# Reshaping a minibinder for a Knr4/Smi1-like domain-containing protein

The binder covers a largely acidic surface of its target, a Knr4/Smi1-like domain-containing protein. Loops rich in aspartate and glutamate lie beside exposed backbone and a small hydrophobic patch, and a helix adds further acids and a tryptophan.

Target sequence: MNYSQVEQFIKENVEDDDFTGRISIEKINEIQESLNVKLPESYKWFLKNYGAGGIYGVDILGHGKVSPRVVTVTENYRNHYGLIDGIVVIEYVDEFSYCLDTNKMEGGECPVILWENQEDYGRTVADNFLYFFMEELEESKENWEEDEDWEDEE

Starting binder, 70 residues: SYRERLLEAFREKVKADPDDDYGIYVQIKMREYLAEGELDAMFALLEKYLPHWDRKRREREAFYRRKLRR

Predicted complex (target, then binder):
């Protein structure tokens, strides 16, 4: 899996304003300083090229139009839900969230975990952000197309 | 009027999700357009935002249905 495959998928499926837009290296450094983490290369690539957002209901936190939501949401989880240092919230889904576990950084990448407001940080869902992101996009596209075919076309 | 309905729809969406980053951005831009007397630009922004929000909500609902069926 490489960045070009993900970029092509996005190019073929994106609509206006699905992503907030690229951000500068300086803003990425500010995110890392605010959270006191080193971010994996694939998530920095996402921030640099897309900012925040997604397609088909995928909604990756990053830097929004107004504010760095990945910072504000992660800080809220640390302050109110007991999230430990080094964990970065990148997508929340009702009662659980997907997070980067930067405490397990290897070779510039770290796992993506599922976190449910508990002391369990071992629920790995992907070896790195890029695989997580592409799998989320592909599964969500399939789900969206099935809903459309079944419900809206009749 | 049509423009009054756009404003009402916008207020309802902001009330439903006051922390939505794009919604906050639109509020800031509307304030700037009002200060400049650019009413047509302000309503063009609302005409773009409201359909975008509706699409994202529908996509998000489908996403949640998939995640809850795991």
């Amino acid at each position: 899996m490489n960045y070009s495959q993900v970029e092509q998928f996005i190019k073929e499926n994106v609509e206006d304003d699905d992503f907030t837009g690229r951000i500068s290296i300086e803003k990425i450094n500010e995110i890392q300083e605010s959270l006191n983490v080193k971010l994996p290369e694939s998530y920095k690539w996402f921030l640099k090229n897309y900012g925040a957002g997604g397609i088909y209901g995928v909604d990756i936190l990053g830097h929004g139009k107004v504010s760095p939501r990945v910072v504000t949401v992660t800080e809220n989880y640390r302050n109110h839900y007991g999230l430990i240092d080094g964990i970065v919230v990148i997508e929340y889904v009702d009662e659980f969230s997907y997070c980067l576990d930067t405490n397990k950084m290897e070779g510039g990448e770290c796992p993506v975990i599922l976190w449910e407001n508990q002391e369990d940080y071992g629920r790995t869902v992907a070896d790195n952000f890029l695989y997580f992101f592409m799998e989320e996009l592909e599964e969500s596209k399939e789900n969206w197309e099935e809903d459309e075919d079944w419900e809206d076309e009749e | 009027s049509y423009r009054e309905r756009l404003l009402e729809a916008f207020r309802e969406k902001v009330k439903a999700d006051p922390d939505d980053d794009y919604g906050i951005y639109v509020q800031i831009k509307m304030r700037e357009y009002l200060a400049e007397g650019e009413l047509d630009a302000m309503f063009a922004l609302l005409e773009k935002y409201l359909p975008h929000w509706d699409r994202k909500r529908r996509e998000r609902e489908a996403f949640y249905r998939r995640k809850l069926r795991r």

All structures and outcomes here come from computational prediction and assessment of the interface, not from measurement.

The binder's third helix supplies most of the interface, reaching target Asp18, Gly57, Val93 and Trp144. Its second helix rests against the target loop from Gly64 to Ser67. Each variant is built on the best design so far, called the incumbent, and compared with it.

## Asp21 to Tyr, Arg58 to Asn, Glu59 to Val

What happens when three charged side chains become neutral?

Prediction: The variant underperforms badly in silico. In the incumbent, binder Asp21 hydrogen-bonds to the backbone of target Lys65, Val66 and Ser67, while binder Arg58 and Glu59 lean on target Trp144. A bulky tyrosine may fit that loop poorly, but the variant has no reliable placement in which to check this.

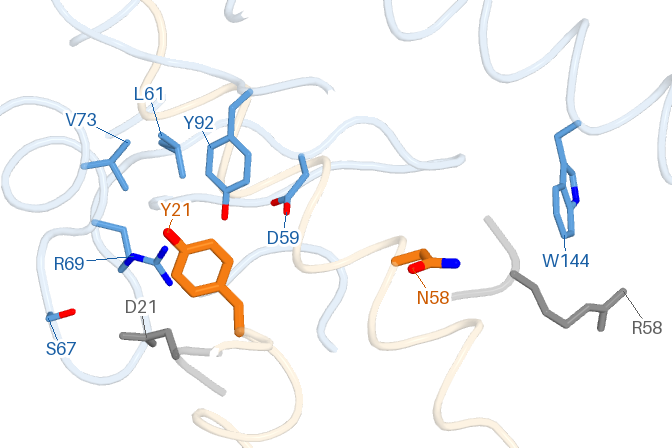
Asp21 to Tyr and Arg58 to Asn overlaid on the incumbent's pose, with old side chains gray, new ones orange and target residues, including Ser67, Arg69 and Trp144, blue. In every panel, a dashed line is a polar contact in that particular model; the description keeps to bonds found in a majority of the models.

## Tyr25 to Phe, Lys67 to Glu, Leu68 to Val

How do two conservative replacements fare alongside a charge reversal?

Prediction: Together they are predicted to destabilize the complex greatly, leaving its geometry uncertain. Binder Lys67 originally forms a salt bridge with target Glu136 and a hydrogen bond with target Tyr98. Glutamate could turn that attraction into repulsion, although its effect cannot be separated from the other replacements.

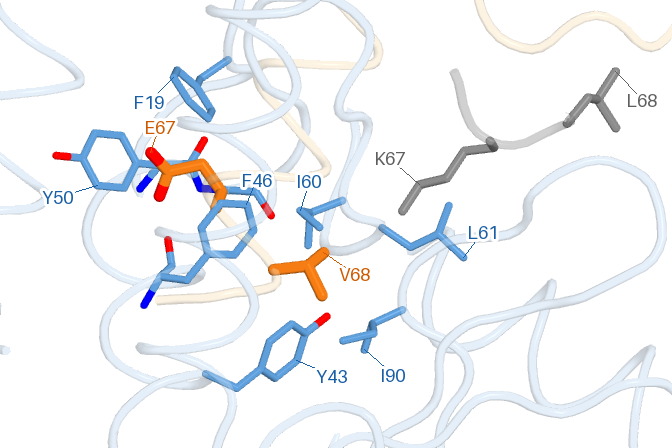
Lys67 to Glu and Leu68 to Val overlaid on the incumbent's pose, with target residues including Phe19, Ile60 and Ile90.

## Tyr22 to Ala, Glu59 to Asn, Arg70 to Asn

What follows from shortening these three side chains?

Prediction: The set is predicted to be severely damaging, and no dependable arrangement emerges. Alanine cannot reproduce the hydrogen bond from binder Tyr22 to target Asp17, and asparagine may cover target Tyr56 and Trp144 less well than binder Glu59. Binder Arg70 has no lasting contact to lose.

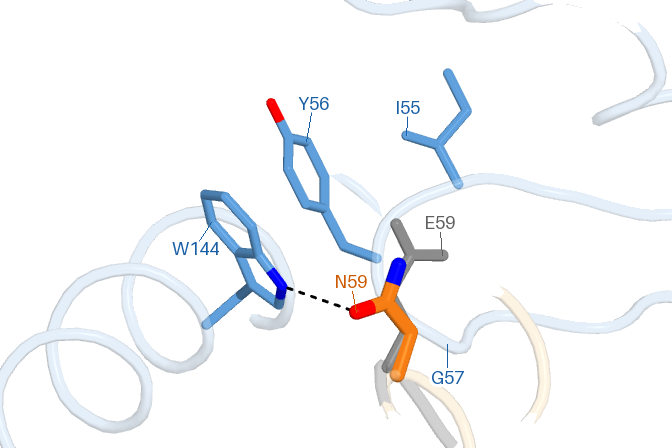
Glu59 to Asn beside target Tyr56, Gly57 and Trp144.

## Tyr25 to Glu, Arg60 to Glu, Arg65 to Asn

How does a more negative binder behave?

Prediction: It underperforms the incumbent by a wide margin in silico and cannot be placed with confidence. Binder Arg60 normally pairs with target Glu91 and hydrogen-bonds to the backbone of target Gly57 and Tyr92, while binder Arg65 pairs with target Asp147. Removing both arginines and adding acids probably spoils the charge match.

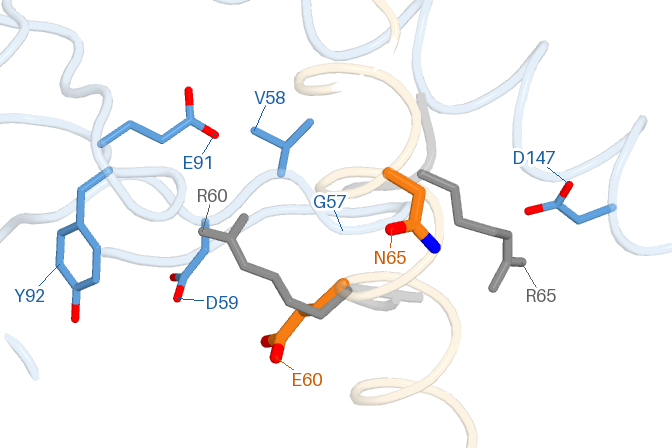
Arg60 to Glu and Arg65 to Asn with target Gly57, Glu91, Tyr92 and Asp147.

## Leu7 to Ile, Ile24 to Glu, Tyr64 to Leu

What comes of an isomer swap, a new acid and one less ring?

Prediction: This combination is predicted to stabilize the complex. Binder Glu24 still touches target Val66, Leu64 still touches target Val93, and position 7 stays out of contact. Elsewhere, binder Leu68 settles against target Asp94, and binder Asp21 loses its hydrogen bond to the side chain of target Ser67.

Leucine apparently offers enough hydrophobic surface to stand in for the ring, but no single replacement can take the credit. All three are carried forward in the new incumbent.

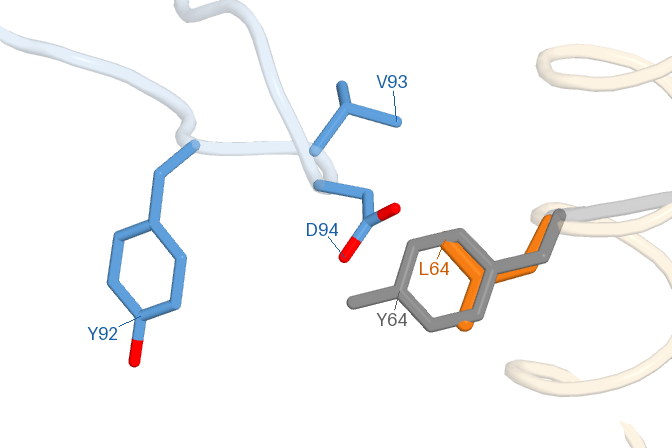
Tyr64 to Leu beside target Tyr92, Val93 and Asp94.

## Glu24 to Asp, Tyr25 to Gly, Phe63 to Arg

What if an acid shortens while two aromatics become glycine and arginine?

Prediction: Strong destabilization is predicted, with no trustworthy model of the complex. In the incumbent, binder Phe63 nestles against target Gly57, Val58, Val93 and Glu136. Arginine may be costly to bury beside the valines. Glycine also removes the side chain that meets target Lys65 and could loosen the binder's second helix.

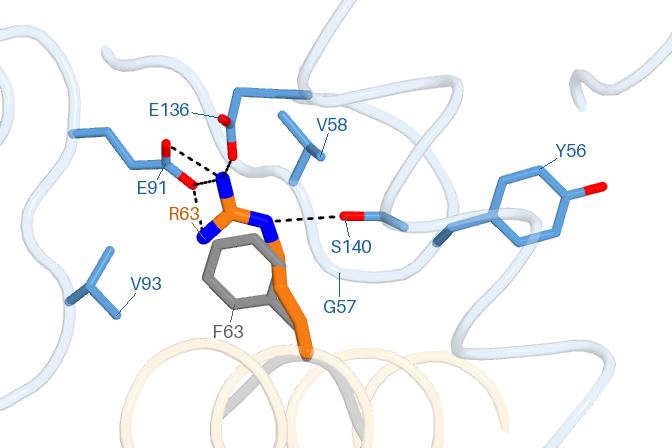
Phe63 to Arg among target Gly57, Val58, Val93 and Glu136.

## Ile28 to Arg, Arg55 to Gln, Leu64 to Phe

What is the effect of relocating a positive charge and adding a ring?

Prediction: The variant underperforms markedly in silico. Binder Arg28 and Phe64 keep their predecessors' partners, target Val66 and Val93. Binder Gln55, however, only grazes target Trp144, whereas Arg55 forms salt bridges with target Glu15 and Asp18. Losing those pairs is a plausible cause, despite a new contact between binder Arg60 and target Asp59.

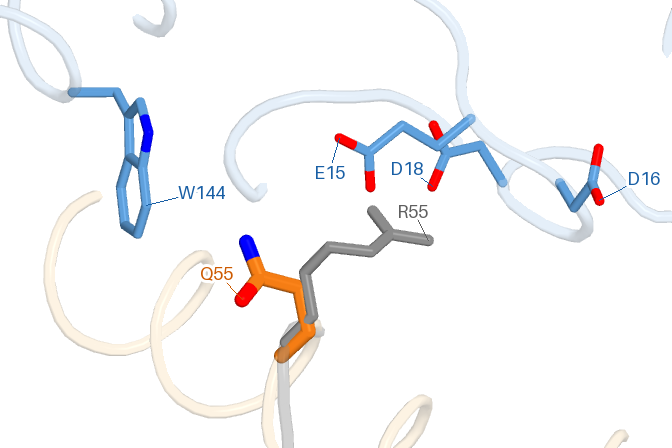
Arg55 to Gln with target Glu15, Asp16, Asp18 and Trp144.

## Asp21 to Asn, Arg58 to Gln, Arg66 to Glu

How does the complex respond to two amides and a reversed charge?

Prediction: These replacements are predicted to be highly damaging, and the binder's position becomes unclear. Binder Arg66 pairs with target Glu139 and hydrogen-bonds to target Ser140, so glutamate there would probably be repelled. The amides may also disturb the contacts of binder Asp21 with the target loop and of binder Arg58 with target Trp144.

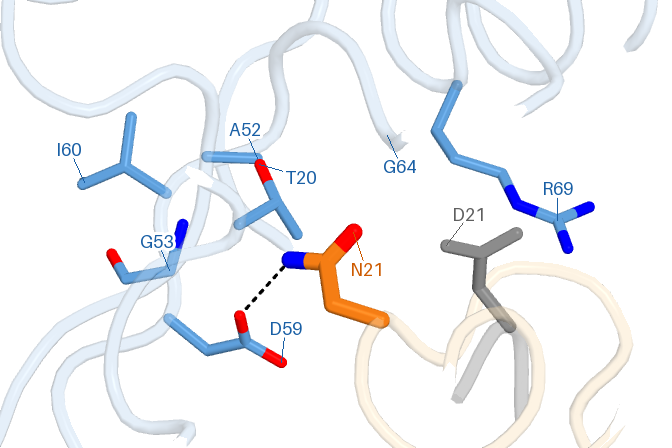
Asp21 to Asn near target Thr20, Asp59, Gly64 and Arg69.

## Glu24 to Val, Ile28 to Ser, Arg69 to Asp

Where do smaller side chains at these positions leave the design?

Prediction: It underperforms the incumbent in silico. Binder Val24 stays against target Val66, but Ser28 no longer reaches that valine, and binder Asp69 lacks the arginine's hydrogen bond to target Asn143. Binder Ala62 also parts from target Asp147. These losses seem to outweigh new packing of binder Tyr25 against target Val66 and binder Phe63 against target Glu91.

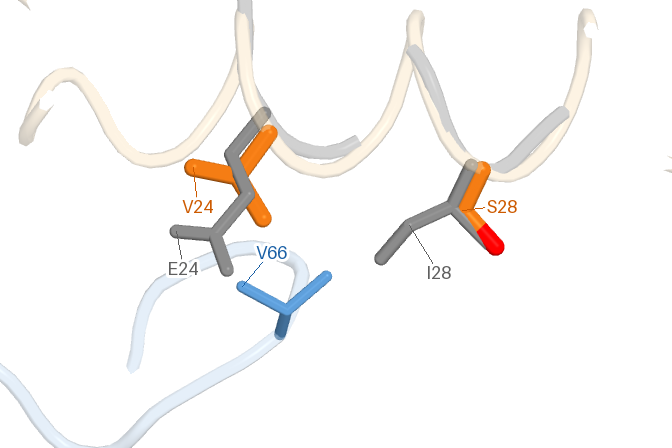
Glu24 to Val and Ile28 to Ser beside target Val66.

## Arg60 to His, Leu64 to Met, Arg65 to Asp

What do histidine, methionine and aspartate do in the third helix?

Prediction: They are predicted to destabilize the complex sharply, and their contacts cannot be reliably modelled. Histidine is shorter than arginine and mostly neutral, so it probably cannot maintain binder Arg60's links to target Glu91 and the nearby backbone. Binder Asp65 would face a like charge in target Asp147.

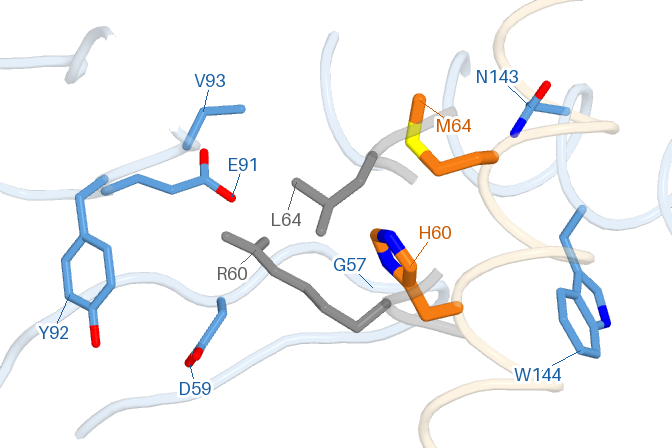
Arg60 to His and Leu64 to Met overlaid on the incumbent's pose, with target Gly57, Glu91, Tyr92 and Val93.

## Tyr25 to Gln, Glu59 to Pro, Phe63 to His

How does a proline fare together with two more polar side chains?

Prediction: Heavy damage is predicted, with no convincing fit to the target. Proline lacks the backbone hydrogen that a helix uses, so it may distort the stretch where binder Glu59 meets target Tyr56 and Trp144. Histidine may also suit the target valines less well than binder Phe63.

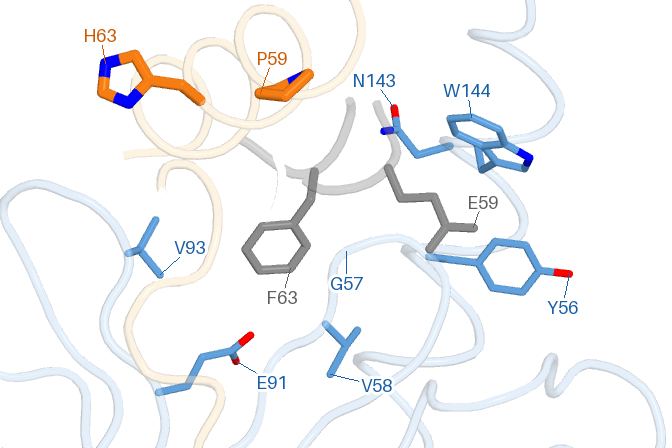
Phe63 to His and Glu59 to Pro overlaid on the incumbent's pose, with target Tyr56, Val58, Val93 and Trp144.

## Tyr25 to Gln, Arg58 to Lys, Phe63 to Tyr

What if the same glutamine comes with two conservative replacements?

Prediction: This variant greatly underperforms in silico. Binder Gln25 and Lys58 still touch target Lys65 and Trp144, and Tyr63 gains hydrogen bonds to target Glu91 and Glu136. Meanwhile, binder Asp21 loses its packing against target Lys65 and Val66 and its hydrogen bond to the latter's backbone. New hydrogen bonds need not be a net gain: here they may fail to repay those losses or the cost of shedding water.

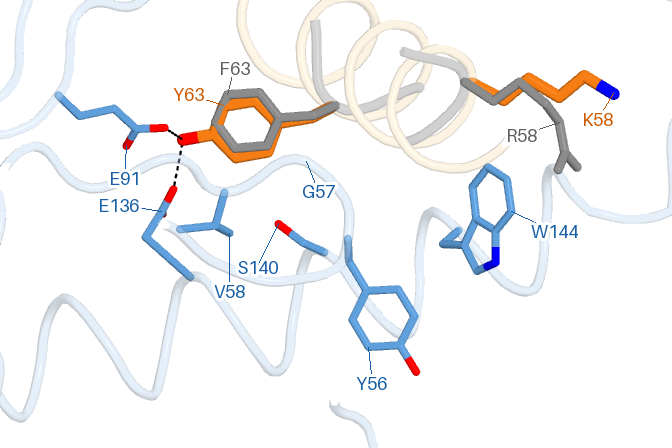
Phe63 to Tyr and Arg58 to Lys with target Glu91, Glu136 and Trp144.

## Ala16 to Arg, Asp20 to Leu, Glu38 to Lys

How does a more positive binder behave?

Prediction: The change is predicted to be advantageous. Binder Leu20 lies against target Arg69, whereas Asp20 has no persistent partner. Binder Asp21 trades some contacts with target Lys65 and Val66 for packing against target Thr20 and a salt bridge with target Arg69, though it also nears the like charge of target Asp59.

Binder positions 16 and 38 remain out of contact, but the more positive net charge may help at a distance against an acidic target. All three replacements pass into the new incumbent.

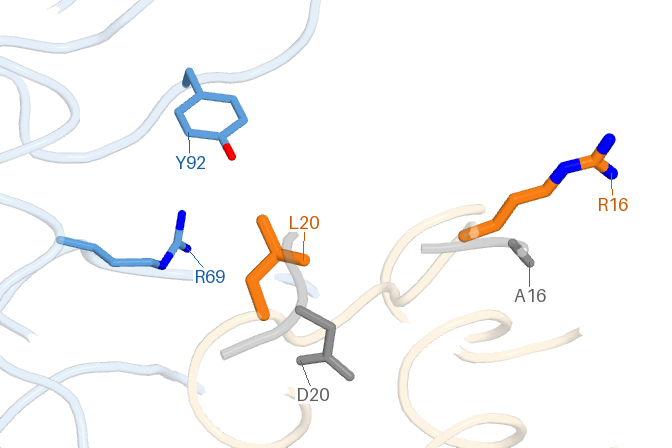
Asp20 to Leu and Ala16 to Arg with target Arg69 and Tyr92.

## Arg31 to Ser, Leu50 to Phe, Asp54 to Glu

What results when one side chain shrinks and two grow?

Prediction: The complex is predicted to be strongly destabilized. None of these binder positions touches the target consistently, before or after, although binder Leu20 loses contact with target Arg69. The contacts do not explain so large an effect; altered packing within the binder is one possibility.

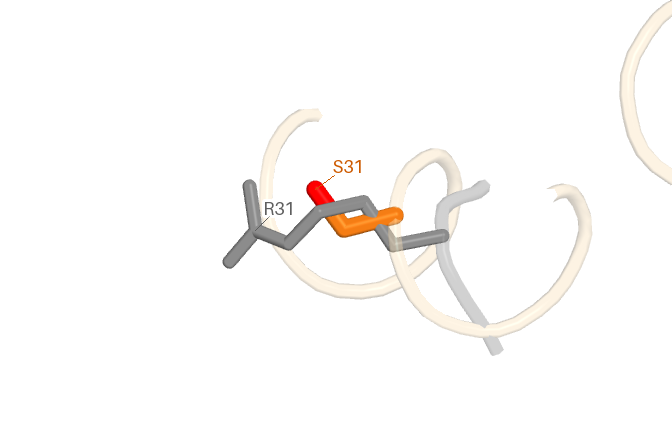
Arg31 to Ser, with no target residue near enough to be drawn.

## Asp21 to Leu, Lys56 to Ala, Arg66 to Glu

What comes of removing two charges and reversing a third?

Prediction: The variant underperforms severely in silico, and its placement is unresolved. Each replacement removes a salt-bridging side chain: binder Asp21 pairs with target Arg69, Lys56 with target Asp18, and Arg66 with target Glu139. Both variants containing Glu66 fare very poorly, which fits repulsion without isolating it.

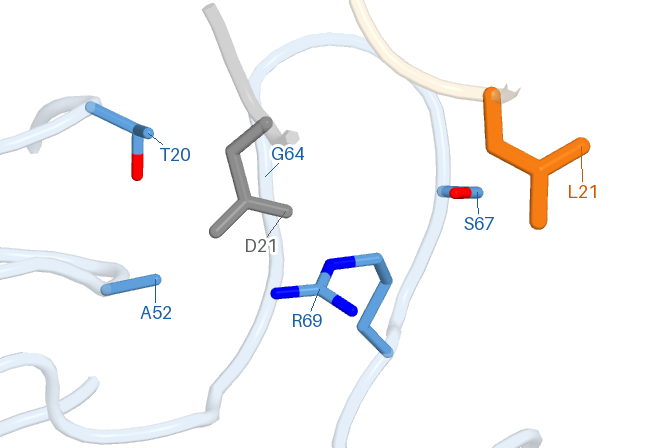
Asp21 to Leu overlaid on the incumbent's pose, near target Thr20, Gly64 and Arg69.

## Leu20 to Gln, Phe63 to Met, Arg69 to Lys

How do glutamine, methionine and lysine serve at these positions?

Prediction: The trio is predicted to be damaging. Binder Gln20 keeps the packing against target Arg69 and adds a hydrogen bond. However, binder Met63 touches only target Gly57, giving up Val58 and Val93, and binder Lys69 loses the hydrogen bond to target Asn143. A flexible chain seems to cover the hydrophobic patch less well than a phenyl ring.

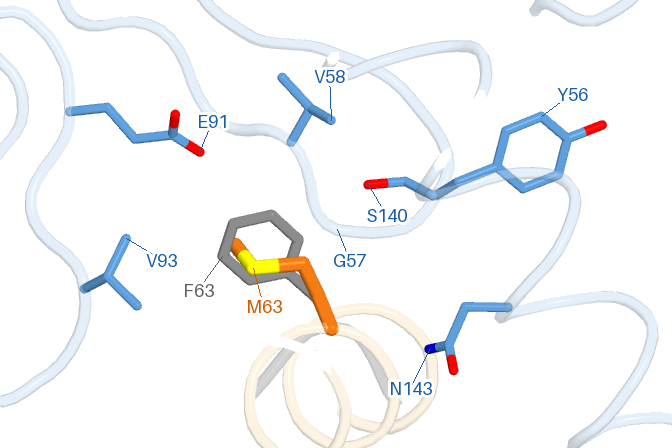
Phe63 to Met beside target Gly57, Val58 and Val93.

## The resulting design

The best design overall combines Leu7 to Ile, Ile24 to Glu and Tyr64 to Leu with Ala16 to Arg, Asp20 to Leu and Glu38 to Lys. It far outperforms the start in silico, and its interface is modelled with confidence.

Final sequence: SYRERLIEAFREKVKRDPDLDYGEYVQIKMREYLAEGKLDAMFALLEKYLPHWDRKRREREAFLRRKLRR

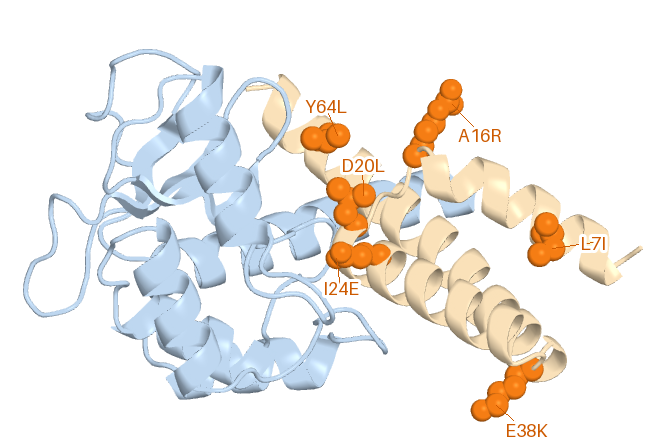
The whole final complex, with the target pale blue, the binder pale orange and side chains that differ from the start as orange spheres.

## What this target wants from a binder

Because every variant combines replacements, preferences at single positions are inferences. The predictions favor a third helix with long, positive side chains facing the target's acids: binder Arg55 and Lys56 at target Asp18, Arg65 at target Asp147, Arg66 at target Glu139, and Lys67 at target Glu136. Binder Arg60 supplies hydrogen bonds to the target backbone, and binder Arg69 reaches target Asn143.

Amid these charges, the predictions favor a phenyl ring at binder position 63, covering target Gly57, Val58 and Val93, with leucine beside it at 64. Binder Arg58, Glu59 and Ala62 cover target Trp144. On the second helix, they favor Leu20 and Asp21 at target Arg69, Tyr25 at target Lys65, and Glu24 and Ile28 at target Val66.

The predictions argue against neutralizing or reversing the third helix's positive contacts, making position 63 polar or flexible, and placing glycine or proline within the contact helices. They also suggest caution away from the interface, where replacements can carry a large predicted cost without touching the target.